The target is a phage tail assembly chaperone from Pseudomonas: MPKISIQQKPTFKQDVEIPQVGGPAVKVPFTFNFLTRDQIAEFVDDEMNHGRELADVIRDGDATVKDLTARSVEFQVKQLKQIIAGWGFDDELNDENIRALVCSAANVPDTIVAAYKNAYQGARQGN

The starting design is a 64-residue minibinder: MTKEAQIEVNIADVKYYSKKFEIWLWKVKIAEDGADMAENFRQAEKSLSQAKEAFKALKDTVYS

Co-folded model of the target and the binder:
């Protein structure tokens, strides 16, 4: 039987410039997931649905900052769980620490997603 | 509705359609075949048009 490793979840690596309080941004290495067709659809649908949900809540006039923040936190946690396979933070990669990152670090989740999107096609296309 | 409240609604619409446009642009960038790319461009163009109209509505409110 030949020794062949079948990669079930292909990944790519990308350094991300993470902003810090009181200092310059720090490069943190990430391992990101390539997404299957179904996973791309879910990622895009979630992002569009979140944007629509925020607009609708504002339009209805019932929005509180707390409610909008809670909705954004849950959305950003889901995004990061979909795309991150590994990270160079000292903390273990798990659901608790992803949530802690989203809740505590103002622009960091958006920075990570932007870096993912910017690197995705180049990483998929090759070398 | 007050002018200030209408401005907030207009800003939310501008933000929504601008984000939608960005999402479709990324889908264009990662499209896997020509039919997919063509549809993604069509949706991006539609979203850009909607964002432009939302921005016009905001300007009309601000300068009313």
């Amino acid at each position: 039987m030949p020794k062949i490793s079948i990669q079930q979840k292909p990944t790519f690596k990308q350094d991300v410039e993470i902003p810090q309080v009181g200092g310059p941004a720090v490069k943190v290495p990430f391992t990101f997931n390539f997404l299957t067709r179904d996973q791309i659809a879910e990622f895009v649908d979630d992002e569009m649905n979140h944007g629509r949900e925020l607009a609708d809540v504002i339009r209805d006039g019932d929005a509180t900052v707390k409610d909008l923040t809670a909705r954004s936190v849950e959305f950003q946690v889901k995004q990061l769980k979909q795309i991150i396979a590994g990270w160079g933070f000292d903390d273990e990669l798990n659901d608790e620490n992803i949530r802690a990152l989203v809740c505590s670090a103002a622009n960091v989740p958006d920075t990570i997603v932007a870096a993912y999107k910017n690197a995705y096609q180049g990483a998929r296309q090759g070398n | 509705m007050t002018k200030e409240a209408q401005i907030e609604v207009n800003i939310a619409d501008v933000k929504y359609y601008s984000k939608k446009f960005e999402i479709w642009l990324w889908k264009v960038k990662i499209a896997e075949d020509g039919a997919d790319m063509a549809e993604n461009f069509r949706q991006a163009e539609k979203s850009l048009s909607q964002a432009k109209e939302a921005f016009k509505a905001l300007k009309d409110t601000v300068y009313s």

The site is largely helical. Target residues Ile40, Phe43, Val44, Met48, Ile58 and Tyr120 offer nonpolar surface, and Arg37, Arg52, Arg59, Lys117 and Arg124 add positive charge. The binder lays its first helix along this site, with a further contact from the loop that follows.

All structures and binding outcomes here come from a model that predicts structure, and none has been measured. Each candidate is compared with the parent sequence, meaning the best design up to that point.

## Candidate 1

Binder Ile23, in the first helix, rests against target Val44, Glu47 and Met48. What does Ile23→Tyr do?

Prediction: The candidate scores below the parent sequence and has no reliable placement on the target. A larger ring with a polar tip probably fits this spot poorly.

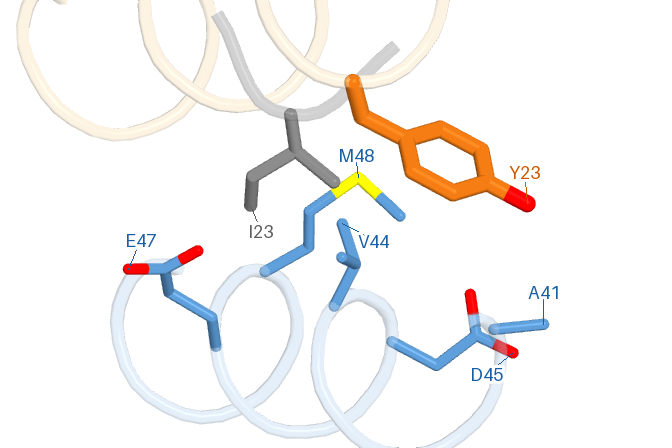
Ile23→Tyr, with the old side chain in gray, the new one in orange, and target residues including Val44, Glu47 and Met48 in blue. In every panel, a dashed line is a polar contact in that particular model; some don't hold up in repeat predictions, and the text doesn't count them.

## Candidate 2

One turn along, binder Lys27 lies against target Val44. How does Lys27→Asn fare?

Prediction: The two score about level, and the parent sequence stays. Asn27 only grazes target Ile40 and Val44, while binder Glu32 gains packing against target Arg124. The lysine's charge seems dispensable.

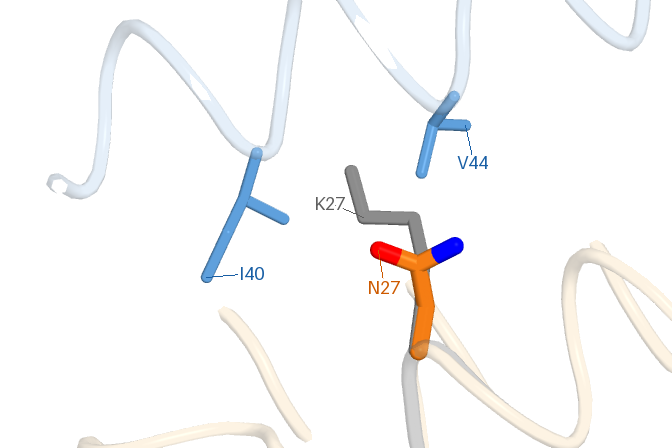
Lys27→Asn beside target Ile40 and Val44.

## Candidate 3

Tyr17, in the binder's first helix, makes only glancing contact with target Arg52. What follows from Tyr17→Gln?

Prediction: The modelled interface deteriorates, leaving the binder's position uncertain. So marginal a contact does not explain the loss.

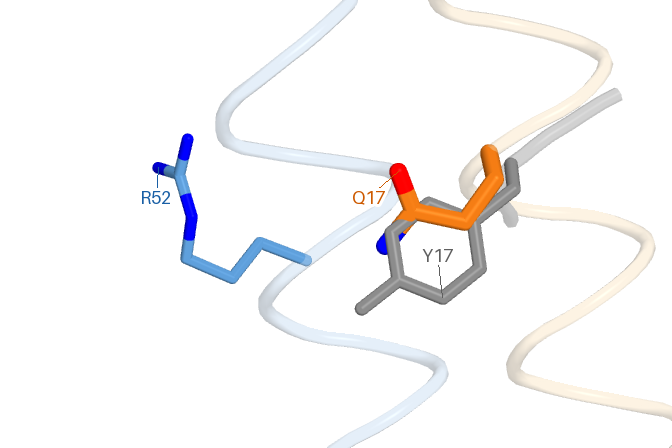
Tyr17→Gln near target Arg52.

## Candidate 4

Binder Asp13, on the same helix, forms a salt bridge with target Arg59. How does Asp13→Glu compare?

Prediction: Predicted binding is weaker, and no dependable complex emerges. Since the charge is unchanged, side-chain length may matter here.

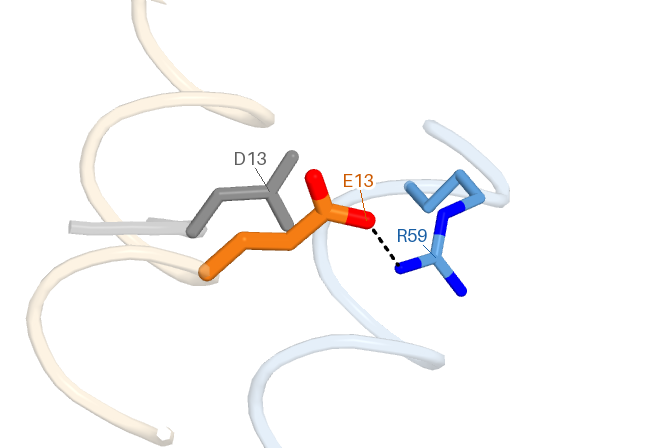
Asp13→Glu with target Arg59.

## Candidate 5

Late in the first helix, binder Ile30 contacts target Ile40 and Tyr120, and its backbone hydrogen-bonds to target Arg124. What happens with Ile30→Leu?

Prediction: It scores below the parent sequence and cannot be placed with confidence. Leucine is the same size but branches differently, suggesting that shape counts.

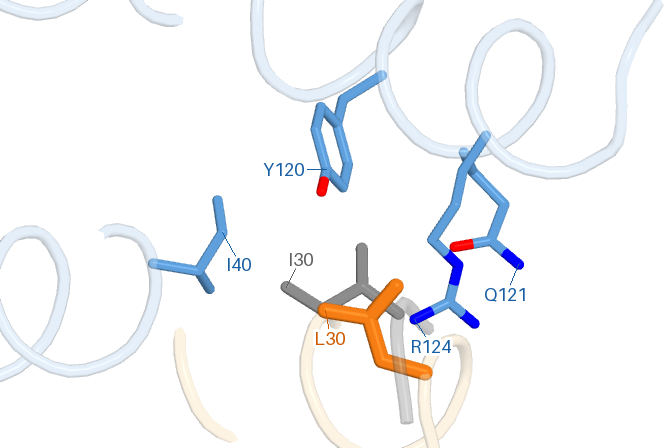
Ile30→Leu among target Ile40, Tyr120, Gln121 and Arg124.

## Candidate 6

Next door, binder Lys29 leans on target Gln121. What is the effect of Lys29→His?

Prediction: The modelled interface improves, and His29 joins the parent sequence. It still meets target Gln121. Binder Asp33 gains a salt bridge to target Arg37, binder Glu32 packs against target Arg124, and binder Trp26 trades target Ile40 for Tyr116. A compact, mostly neutral ring may settle better near this positive surface.

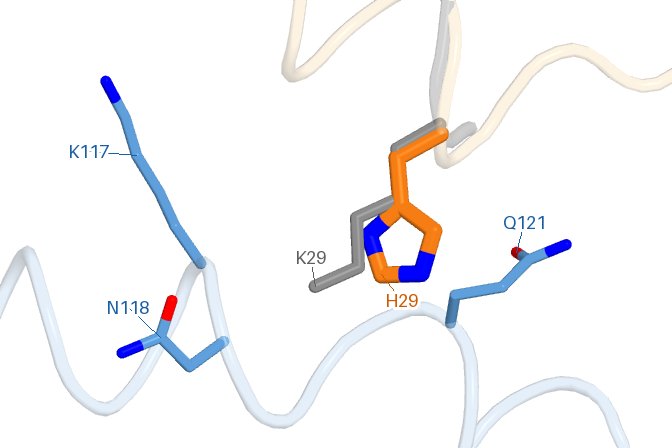
Lys29→His with target Lys117, Asn118 and Gln121.

## Candidate 7

Binder Trp26, in the first helix, nestles among target Phe43, Val44, Tyr116, Lys117 and Tyr120, hydrogen-bonding to the Lys117 backbone. Where does Trp26→Val rank?

Prediction: It scores far below the parent sequence, with no trustworthy bound arrangement. Valine presumably cannot fill the space, and its side chain offers no hydrogen bond.

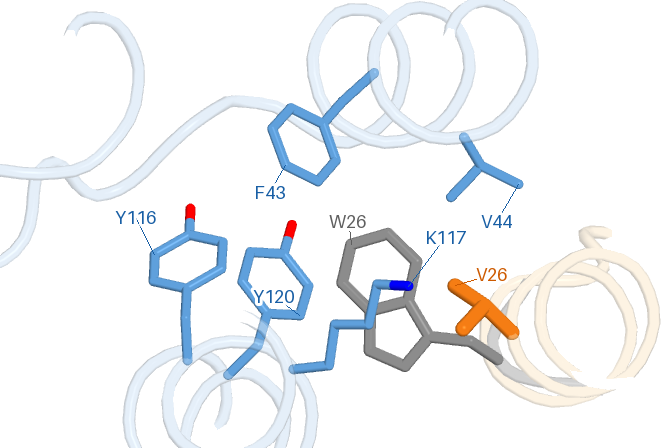
Trp26→Val among target Phe43, Val44, Tyr116, Lys117 and Tyr120.

## Candidate 8

Binder Asp13 pairs with target Arg59. What does Asp13→Pro do?

Prediction: The modelled interface deteriorates sharply, and the binding geometry is unresolved. Proline removes the charge and probably also distorts the helix.

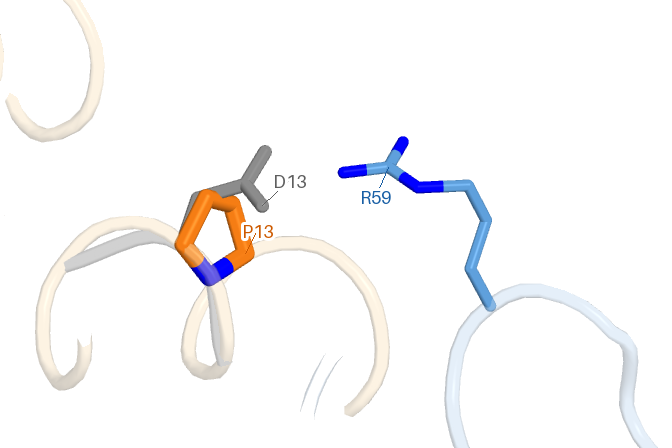
Asp13→Pro laid onto the parent sequence's pose, beside target Arg59.

## Candidate 9

Trp24, in the binder's first helix, lies against target Met48. How does Trp24→Val fare?

Prediction: Predicted binding is much weaker, without a convincing placement. Methionine packs well against aromatic rings, and the small valine likely cannot replace that surface.

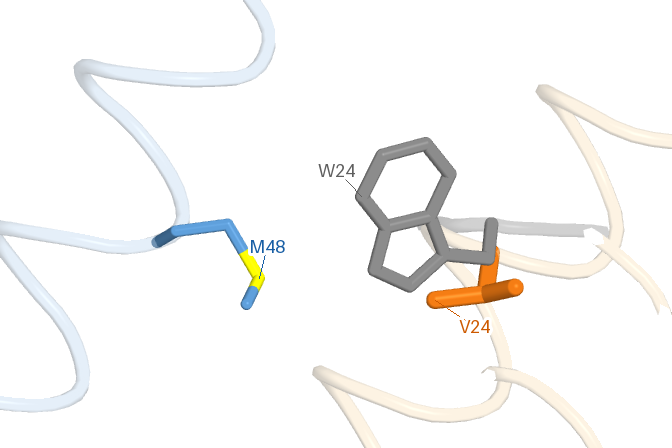
Trp24→Val next to target Met48.

## Candidate 10

In the binder's loop, Asp33 forms a salt bridge with target Arg37. What comes of Asp33→Tyr?

Prediction: The candidate scores below the parent sequence, and its contacts are too uncertain to read. Losing the negative charge is a plausible cause.

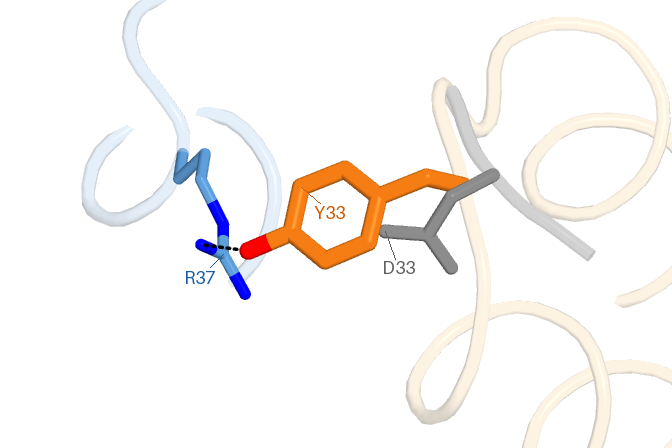
Asp33→Tyr with target Arg37.

## Candidate 11

How does Asp33→Gln, at the same binder position opposite target Arg37, compare?

Prediction: Expected binding is much weaker, with no reliable complex. Both neutral replacements suggest that the charge matters, though the contacts do not explain why glutamine costs more.

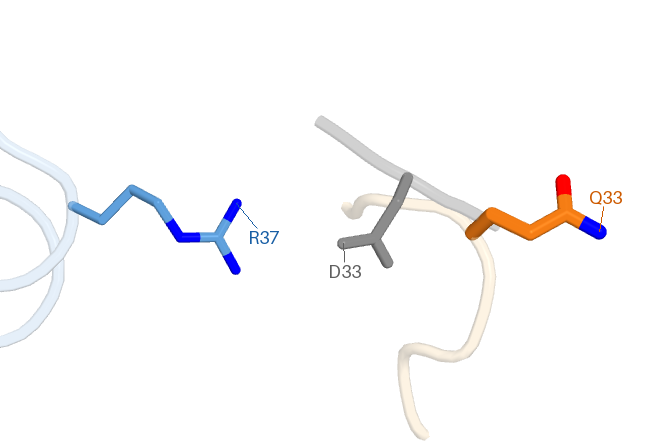
Asp33→Gln with target Arg37.

## Candidate 12

Binder Trp26 touches target Phe43, Val44, Tyr116 and Tyr120 and bonds to the target's Lys117 backbone. What happens with Trp26→Tyr?

Prediction: The modelled interface deteriorates, and the binder's orientation is in doubt. Tyrosine is aromatic and can donate a hydrogen bond, but probably matches neither tryptophan's breadth nor its bonding geometry.

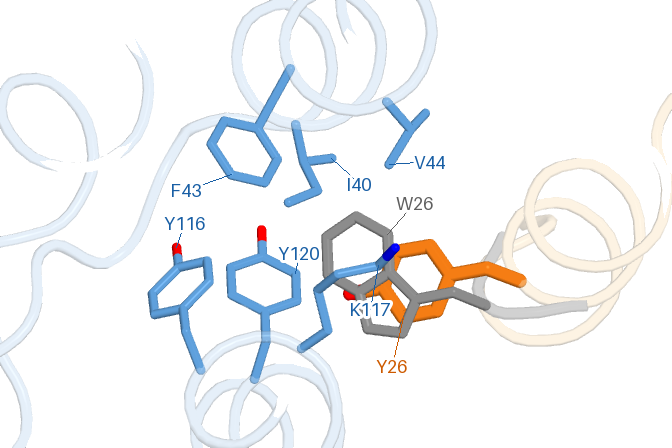
Trp26→Tyr amid target residues including Phe43, Lys117 and Tyr120.

## Candidate 13

Binder Ile30 sits against target Ile40 and Tyr120. Where does Ile30→Trp rank?

Prediction: It scores far below the parent sequence and finds no clear seat on the target. The bulky rings likely crowd a space suited to isoleucine.

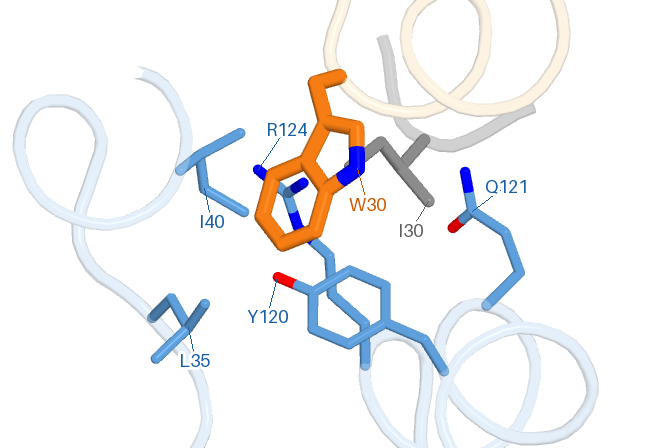
Ile30→Trp with target residues including Ile40, Tyr120 and Arg124.

## Candidate 14

Lys20, in the binder's first helix, just brushes target Met48. What does Lys20→Asn do?

Prediction: Predicted binding is stronger, and the mutation is carried forward. Asn20 packs against target Met48, although packing is lost between binder Trp26 and target Tyr116, and between binder Glu32 and target Arg124. A short, neutral side chain may suit the methionine better.

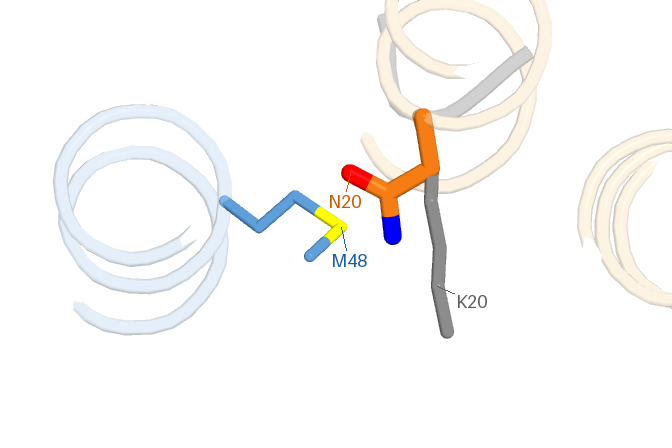
Lys20→Asn beside target Met48.

## Candidate 15

Early in the first helix, binder Ala5 has no consistent contact with the target. What follows from Ala5→His?

Prediction: This candidate scores above the parent sequence and replaces it. His5 hydrogen-bonds to the backbone of target Ile58, which probably secures this end of the helix.

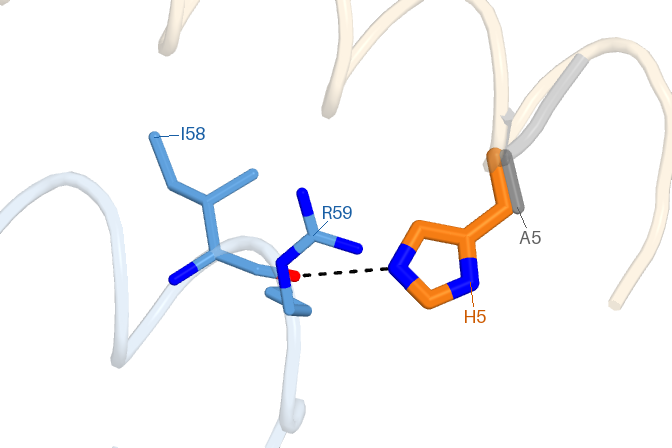
Ala5→His near target Ile58 and Arg59.

## Candidate 16

Binder Trp26 now contacts target Phe43, Lys117 and Tyr120, still bonding to the Lys117 backbone. How does Trp26→Phe fare?

Prediction: The modelled interface deteriorates greatly. Phe26 packs against target Ile40, Val44, Lys117 and Tyr120, but the hydrogen bond disappears, as does the bridge from binder Asp33 to target Arg37. Together with valine's large loss and tyrosine's milder one, this suggests that a hydrogen-bond donor matters alongside ring shape.

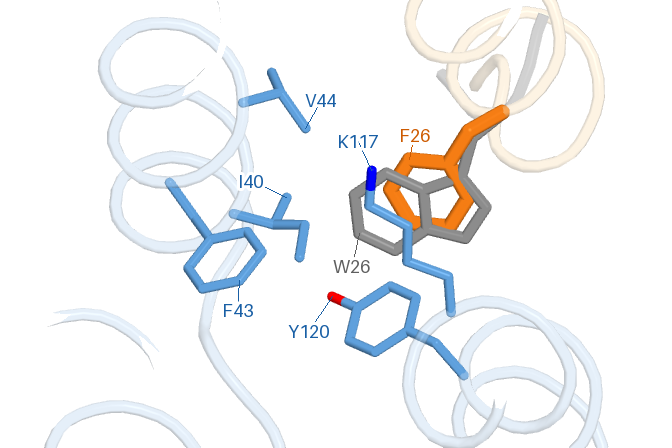
Trp26→Phe among target Ile40, Phe43, Val44, Lys117 and Tyr120.

## Candidate 17

Binder Ile30 still meets target Ile40 and Tyr120, its backbone bonded to target Arg124. What is the effect of Ile30→Ala?

Prediction: Computed binding is weaker. Ala30 keeps target Tyr120 and the backbone bond but loses Ile40, which binder Lys27 now touches. Binder Asp36 replaces Glu32 in pairing with target Arg37. Alanine appears too small to fill the space.

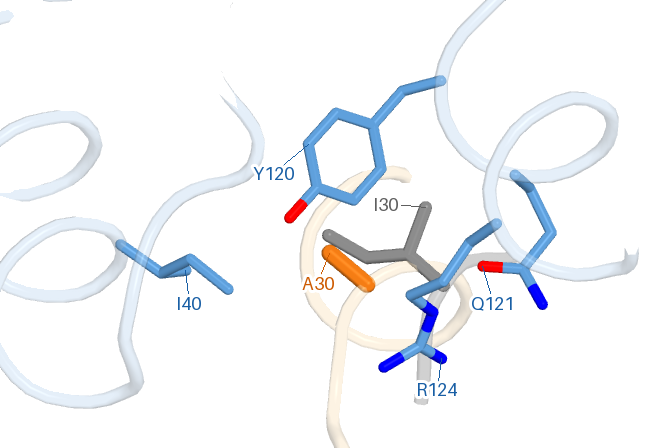
Ile30→Ala among target Ile40, Tyr120, Gln121 and Arg124.

## Candidate 18

Binder Asp13 retains its salt bridge to target Arg59. What comes of Asp13→Val?

Prediction: It scores below the parent sequence. Val13 hardly reaches Arg59, and binder His29 loses its backbone hydrogen bond to target Gln121, though binder Glu8 gains contact with target Ile58. Given the glutamate and proline results, this position seems to need both negative charge and a short side chain.

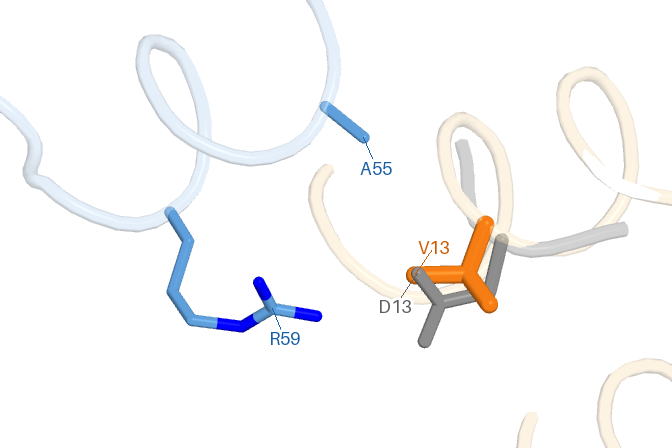
Asp13→Val near target Ala55 and Arg59.

## Candidate 19

Binder Lys27 rests on target Val44. How does Lys27→Leu compare?

Prediction: The modelled interface improves, and the mutation is kept. Leu27 holds the Val44 contact. Binder Glu32 gains packing against target Arg124 and gives up target Arg37, which pairs with Asp36 in the binder's second helix. Since asparagine makes little difference here, the gain probably reflects leucine's nonpolar surface more than the removal of charge.

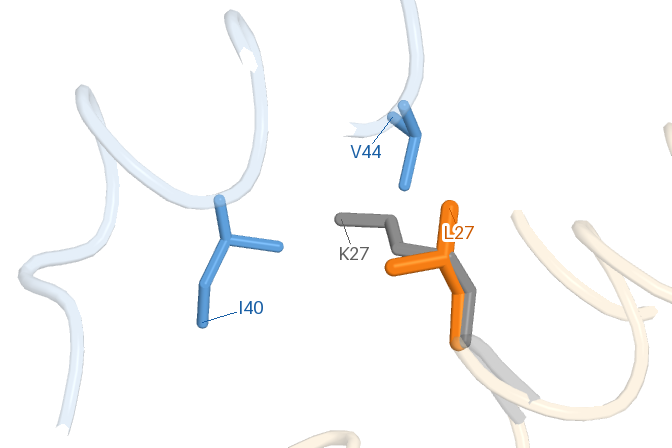
Lys27→Leu beside target Ile40 and Val44.

## What this target wants

The best design carries Ala5→His/Lys20→Asn/Lys27→Leu/Lys29→His. It scores far above the start, and its interface is predicted with confidence.

Its sequence is: MTKEHQIEVNIADVKYYSKNFEIWLWLVHIAEDGADMAENFRQAEKSLSQAKEAFKALKDTVYS

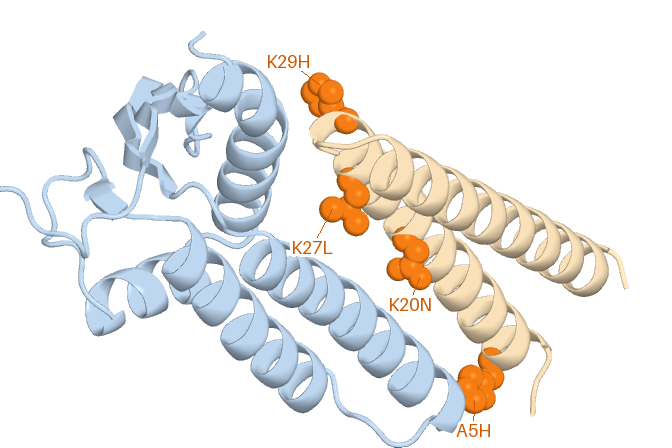
The whole final complex, with the target in pale blue, the binder in pale orange, and side chains that differ from the start as orange spheres.

The predictions favor a helix with a closely fitted nonpolar face. Binder Ile23, Trp24 and Leu27 cover the target's Val44 and Met48 patch, and binder Ile30 fits against target Ile40 and Tyr120. Binder Trp26 supplies both a broad aromatic surface and a hydrogen bond to the target's Lys117 backbone.

Around that face, they favor compact polar residues over lysine at binder positions 20 and 29, with asparagine against target Met48 and histidine against target Gln121. Histidine at binder position 5 adds a bond to the target's Ile58 backbone. The target's arginines call for acidic partners: binder Asp13 for Arg52 and Arg59, binder Glu32 for Arg124, and binder Asp36 for Arg37. Binder Tyr17 and Asp33 also look worth keeping, since their replacements score lower, although neither is among the final design's main contacts.

On the binder, the predictions argue against replacing Trp26, even with another aromatic, shrinking Trp24, putting tyrosine at position 23, or changing the size or branching of Ile30. They also disfavor lengthening or neutralizing Asp13, above all with proline.